The target is the Stage 0 sporulation protein A homolog: MKKKKILIVDDELKIRILLKDFLEAEGFIVLESPDGKHALDIFHESSKTIDLILLDVMIPEYDGWTVCREIRKASNVPIIMLTARGEDFDEVHGFEIGADDYVKKPIKPTALIARINALFRRINKDNLNYNGLEINDTSHIVKVNNEEVALGPKEYTLLLTLVKNEGKILSRNQLINMIWGYDYYGGTRMIDTNINRLRIKLGEKGNSITTVRGFGYKFEGQL

The starting binder is a nanobody, numbered sequentially along its chain: EVQLVESGGGLVKPGGSLRLSCAASGFSVDSYPMAWFRQAPGKEREFVSAIPIAGSTSYARSVKGRFTISRDNAKNSLYLQMNSLRAEDTAVYYCAARRRGPGGEGGRANLYWGQGTLVTVSS

Computed backbone of the complex, before any changes:
Amino acid sequence: MKKKKILIVDDELKIRILLKDFLEAEGFIVLESPDGKHALDIFHESSKTIDLILLDVMIPEYDGWTVCREIRKASNVPIIMLTARGEDFDEVHGFEIGADDYVKKPIKPTALIARINALFRRINKDNLNYNGLEINDTSHIVKVNNEEVALGPKEYTLLLTLVKNEGKILSRNQLINMIWGYDYYGGTRMIDTNINRLRIKLGEKGNSITTVRGFGYKFEGQL
Amino acid sequence: EVQLVESGGGLVKPGGSLRLSCAASGFSVDSYPMAWFRQAPGKEREFVSAIPIAGSTSYARSVKGRFTISRDNAKNSLYLQMNSLRAEDTAVYYCAARRRGPGGEGGRANLYWGQGTLVTVSS
Repeated sequence: MKKKKILIVDDELKIRILLKDFLEAEGFIVLESPDGKHALDIFHESSKTIDLILLDVMIPEYDGWTVCREIRKASNVPIIMLTARGEDFDEVHGFEIGADDYVKKPIKPTALIARINALFRRINKDNLNYNGLEINDTSHIVKVNNEEVALGPKEYTLLLTLVKNEGKILSRNQLINMIWGYDYYGGTRMIDTNINRLRIKLGEKGNSITTVRGFGYKFEGQL
Repeated sequence: EVQLVESGGGLVKPGGSLRLSCAASGFSVDSYPMAWFRQAPGKEREFVSAIPIAGSTSYARSVKGRFTISRDNAKNSLYLQMNSLRAEDTAVYYCAARRRGPGGEGGRANLYWGQGTLVTVSS
């Protein structure tokens, strides 16, 4: 499993050593920069491999706000600003420039690590990928080969239900109960209609939805 | 697609309260920094309050202590509780999200805006 890489940008060596020790103990790879110029140089050389940046506001050779602004011209990498004690306006400014979170000094390493892990969980949640079929469970965005596919609400719910139960055969009655609820009084043929519409909209990825004659439907993501 | 839909605006007397809601679709409200802005007639849009992904909420000085930003992940909504309203709070209020660029590569983080909801504070 590829270890996540974190860039620390802070001009205080003692802070960098402390944070590096804690982050490496958590299994992260750590890059360091003592100033804003070096931080931008490292970012430009390694931009696709850095997973998160810890960025002090008060650093030499471009302050942290300038560094954040420059990175945001080219990247959406997560950035946590390390801000001066008691400076509420830094949080307002950070939103406008594009920072994702802020930590006030003095830094407690265990609390910072918990924030980093929470950020990674929230950013990465709900992205499902099955050989070119991408589903974001929170945004309800579905893509086939990087192109967004417009699904109606029931078609989306049907797809997500099948995907979350990959490999299981779901009967028409099960799908009705899970998607329309127990109070639904229509016939089960609506499932067949929605499956057909879904397959058409998914194009070649529609073949991942398998009809099991006499039993129901299942999702097979490896197809 | 990202959509932000504000509601809850209206006419209120000075000293009154309103709660604004922003229903989000196309993303999770706890996955991106979010904020409220407002624009009074003839003035520039100004910051009101922000809520980061994991950190503490923040407020413009003019509203601190009177307004409270919050979110409800289950309803995928952002809220602004406005108390002790004043005439100078009259404005169109906008929900905003600072979303990272599509595909996770090479884009500026963009501000996404709702349509706004009008708050009028008048006796």

None of these binders has been made or tested, so all structures and binding effects are computed predictions.

## Mutant 1: S28G/R98W

For this binder, S28G/R98W is predicted to hinder binding severely compared with the starting design, our first reference. There, S28 in CDR1 hydrogen-bonds to target K125, while R98 in CDR3 bonds to the backbone of target F95 and E96. The mutant cannot be placed reliably on the target. Neither new side chain could reproduce the old bonds, but we cannot divide the blame.

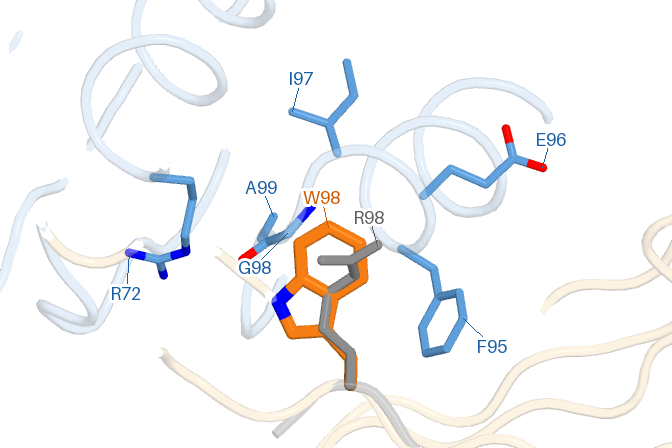
R98W overlaid on the reference pose near target F95, E96 and G98, with the old side chain gray, the new one orange and target residues blue. Throughout, dashed lines are the polar contacts of just the one model drawn; some don't hold up in repeat predictions, and the text doesn't count them.

## Mutant 2: I53Y

The predicted verdict on I53Y is weaker binding. I53 in CDR2 nestles against target D100, L119 and R122, and its backbone hydrogen-bonds to D100 and R122. Tyrosine yields no trustworthy pose; I suspect the ring is too large for this niche.

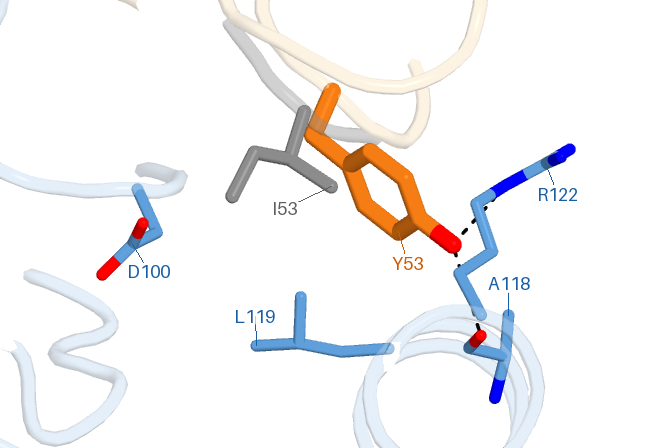
I53Y beside target D100, L119 and R122.

## Mutant 3: R98Y

With the reference as baseline, R98Y lowers predicted affinity. The mutant's placement is uncertain, but this time position 98 changes alone. A guanidinium can donate hydrogen bonds to the carbonyls of both target F95 and E96, and a single phenolic hydroxyl is probably a poor replacement.

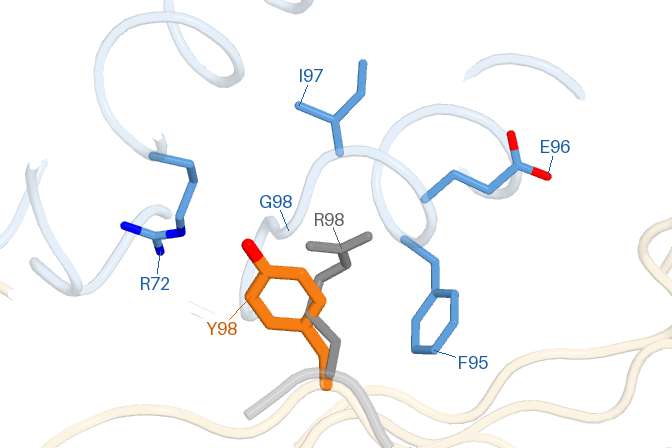
R98Y beside target R72, F95 and E96.

## Mutant 4: S58A/R99V

S58A/R99V comes out neutral in the prediction and is not kept. Binder S58 only grazes target V92, and A58, R99 and V99 make no lasting contact, which probably explains the tolerance. Elsewhere, binder S28 gains a hydrogen bond to target D126, and a backbone bond to target N76 passes from binder G101 to G107.

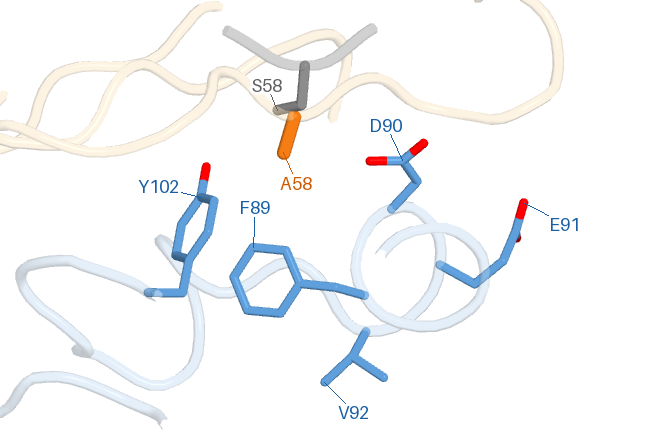
S58A near target E91, V92 and Y102.

## Mutant 5: P52N/G106V

Set against the reference, P52N/G106V has inferior predicted binding. Binder P52 rests on target Y102, and binder G106 shares a backbone hydrogen bond with target A74; the mutant finds no convincing pose. Asparagine may be too polar for the first site, or valine may distort the loop at the second.

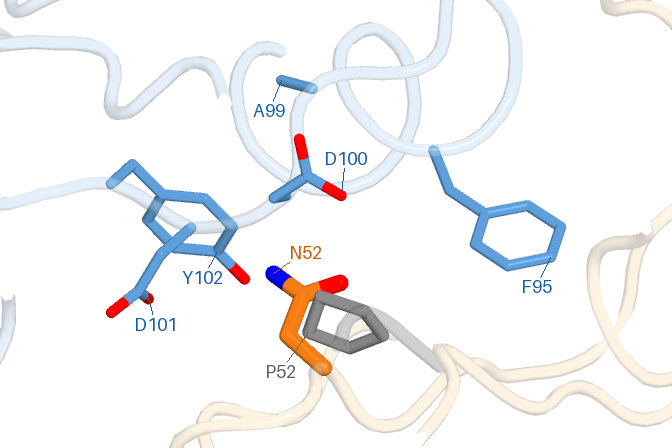
P52N beside target F95, D101 and Y102.

## Mutant 6: D30Q/Y32R

The binder bearing D30Q/Y32R is predicted to engage the target far more tightly than the reference does. Y32 had no stable partner, whereas R32 forms a salt bridge with target D126. Binder position 30 gives up its salt bridge to target K125 and, as glutamine, lies against target R122.

The pose shifts too. Binder S28 and S31 now hydrogen-bond to target D126, S31 leaving the backbone of target R122. Binder A54 meets target R115, and binder R100 leaves target I123. The gathering of CDR1 around one aspartate plausibly explains the gain, though this mutant does not separate the two substitutions. Both are carried into the new reference.

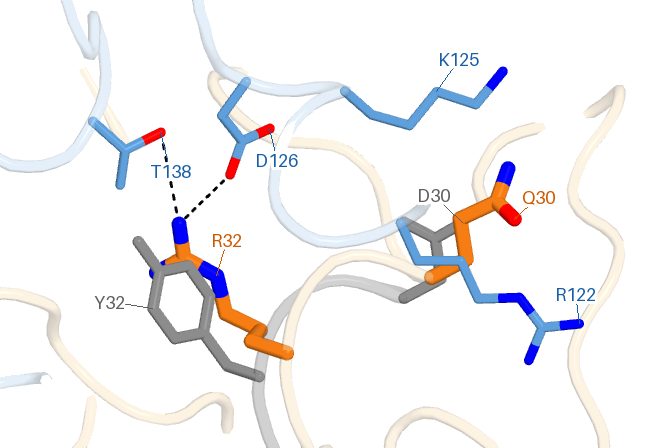
D30Q/Y32R with target R122, K125 and D126.

## Mutant 7: S58H

For this binder, S58H is predicted to be binding-neutral. S58 already touches target E91; histidine adds a hydrogen bond to it and reaches target Y102, while binder R98 gains a salt bridge to target D100. The contacts do not explain why this buys nothing, and serine stays.

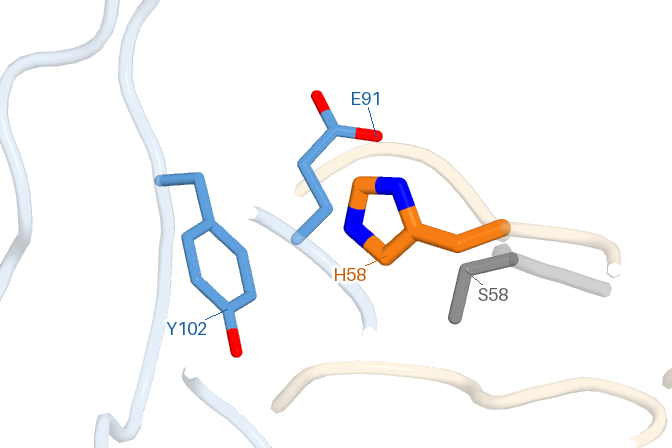
S58H with target E91 and Y102.

## Mutant 8: P33N/A54N

With P33N/A54N, computed binding worsens sharply. Binder P33 sits against target F95 and D100; N33 keeps the F95 contact and bonds to the backbone of target G98 and A99. Binder N54 bonds to target D100, D101 and R122, but loses alanine's contact with target R115. The pose moves, and binder P52 and G55 let go of target D101. The new hydrogen bonds may not repay the cost of desolvating two amides and losing a rigid proline.

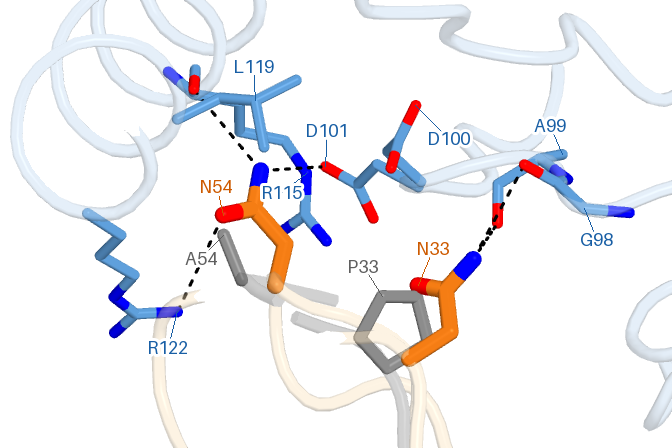
P33N/A54N among target G98, A99, D100, D101 and R122.

## Mutant 9: A50L/A54S

A50L/A54S keeps predicted affinity near the reference baseline. Binder L50 extends alanine's contact with target F95 to E91 and Y102, and binder S54 adds a side-chain hydrogen bond to target D101. There seems to be room for both, but the extra contacts bring no clear benefit, and neither is retained.

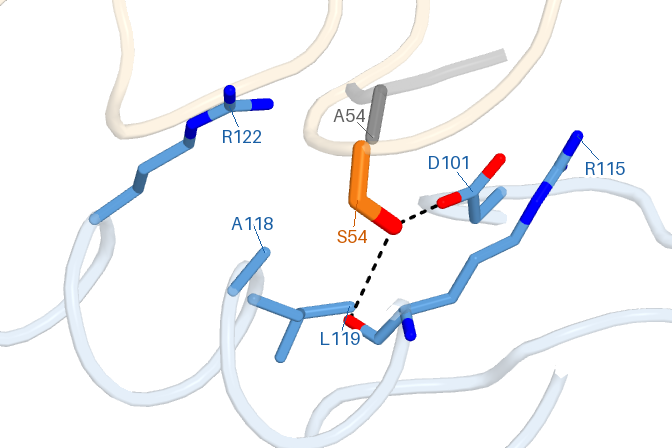
A54S beside target D101 and R115.

## Mutant 10: Q30E/G103Q

For Q30E/G103Q, the computed verdict is neutral. Binder E30 still lies against target R122 and adds salt bridges to it and to target K125, perhaps too exposed to water to be worth much. Binder position 103 only brushes target R72 and K73 as either residue. The reference stands.

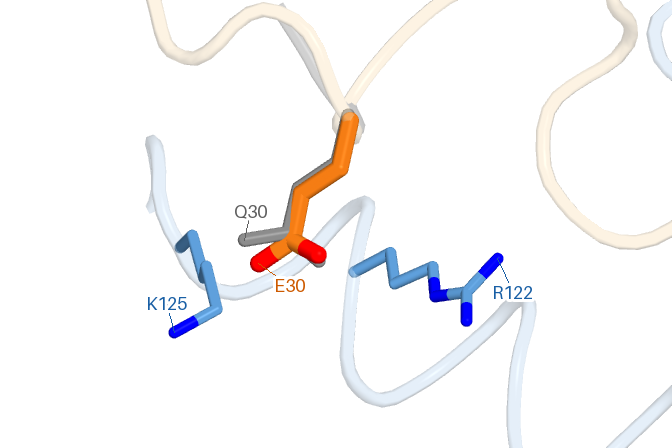
Q30E with target R122 and K125.

## Mutant 11: S31T

Compared with the reference, S31T is inferior in modelled binding. Threonine preserves serine's hydrogen bond to target D126 and adds packing against target I123 and D126, but binder R32 loses its salt bridge. The extra methyl probably disturbs the arrangement around the aspartate, so S31 stays.

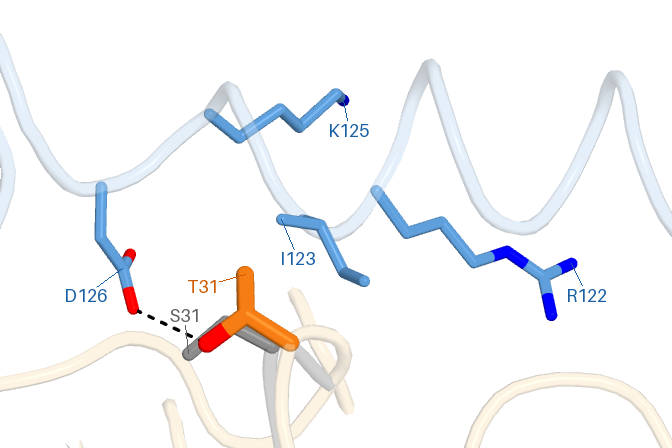
S31T beside target I123 and D126.

## Mutant 12: R32E

The binder bearing R32E is expected to hold the target less tightly than the reference does. Glutamate cannot pair with target D126 and finds no other steady partner. Binder S28 and S31 also lose their bonds to D126, and binder Q30 leaves target R122. This single substitution suggests that the arginine helps hold much of CDR1 in place.

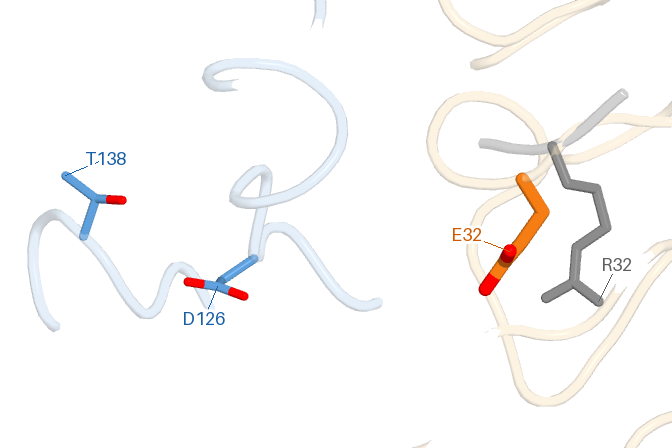
R32E near target D126 and T138.

## Mutant 13: R100K/G101L

R100K/G101L is predicted to leave binding about where it was. Binder R100 pairs with target D100 and touches target N76 and T138; lysine pairs with target D126 instead, so one salt bridge may offset the other. Binder position 101 bonds to target N76 through its backbone, as leucine still does. Neither substitution is adopted.

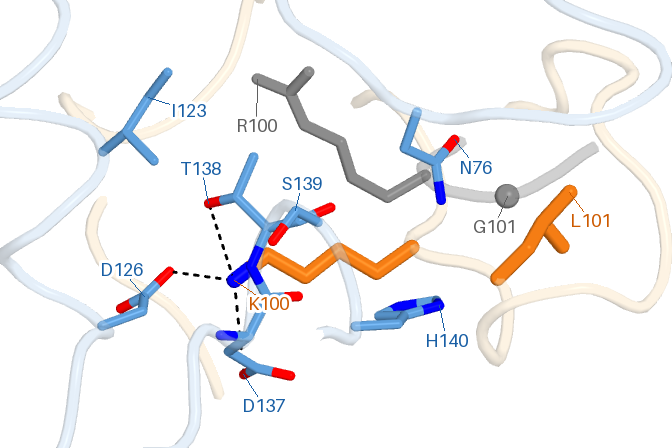
R100K/G101L near target N76, D126 and T138.

## Mutant 14: G55Q/R98Y

The predicted verdict on G55Q/R98Y is much weaker binding. Binder Q55 loses glycine's backbone bond to target D101, and its neighbors loosen: A54 releases target D101 and R115, and I53 no longer packs against target D100. Binder R98, close to the like-charged target R72 in this reference, becomes a tyrosine resting on target G98. The CDR2 turn may need glycine, but R98Y was already unfavorable alone, so either could contribute.

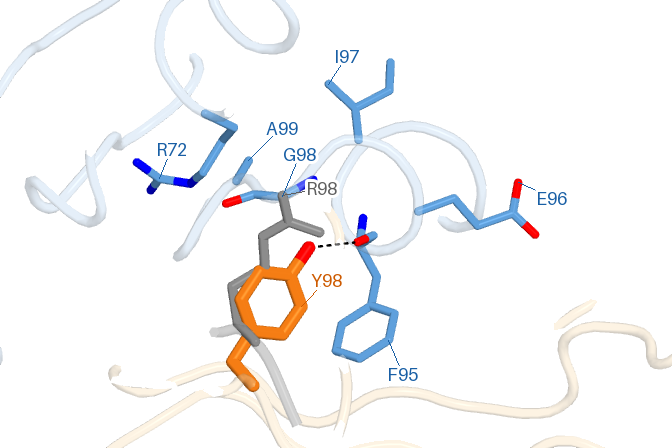
R98Y with target R72, E96 and G98.

## Mutant 15: F27Y/A96K

Relative to the reference, F27Y/A96K greatly lowers predicted affinity. Binder F27 and A96 make only glancing contact with target D126 and F95, respectively, and the mutant has no dependable pose. My guess is that lysine brings bulk and charge into the nonpolar surroundings of target F95, although F27Y cannot be cleared.

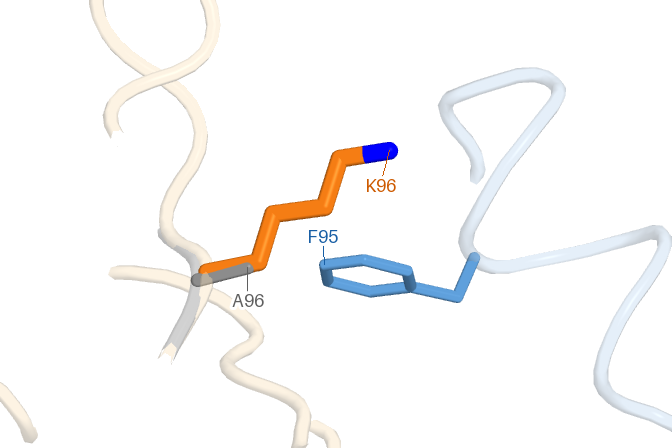
A96K overlaid on the reference pose beside target F95.

## Mutant 16: P52M

P52M registers a gain in predicted binding and is kept. Proline touches target D101 and Y102; methionine retains both and extends to target F95, A99 and D100. Binder S56 gains hydrogen bonds to target D101 and the Y102 backbone, and binder Q30 gains one to target K125. The flexible, nonpolar side chain probably fills space that proline leaves open.

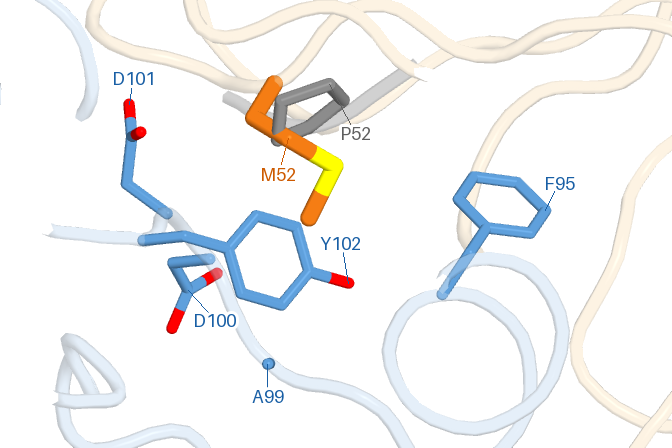
P52M among target F95, A99, D100, D101 and Y102.

## What the target wants

The best design carries D30Q/Y32R/P52M: EVQLVESGGGLVKPGGSLRLSCAASGFSVQSRPMAWFRQAPGKEREFVSAIMIAGSTSYARSVKGRFTISRDNAKNSLYLQMNSLRAEDTAVYYCAARRRGPGGEGGRANLYWGQGTLVTVSS

It is predicted to bind far better than the starting design, with moderate confidence in the modelled interface.

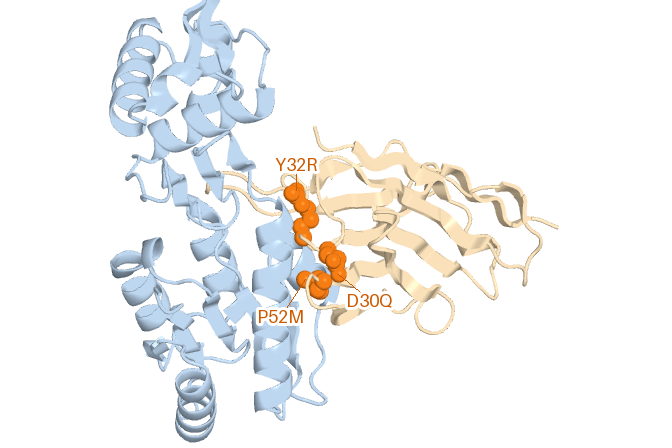
The final complex, with the target pale blue, the binder pale orange and the D30Q/Y32R/P52M side chains as orange spheres.

The predictions favor a nonpolar cradle for target F95, built from binder P33, A35, F37, A50, M52 and L111, with methionine preferred to proline at 52. Next to it, the backbone of binder I53, A54 and G55 bonds to target D100 and D101. Isoleucine does better than tyrosine at 53, and small residues look safest at 54 and 55.

Around target D126, they favor arginine at binder position 32 and serine at 31, while position 30 accepts glutamine or glutamate. In CDR3, they favor keeping R98, which in the final model bonds to the backbone of target F95 and E96.

They argue against an acid at binder position 32, threonine at 31 and aromatic rings at 53 or 98. Asparagine at 33, 52 or 54, glutamine at 55 and lysine at 96 are also suspect, though each appears only in a double mutant. Extra contacts at binder positions 50 and 58 bring no clear predicted gain.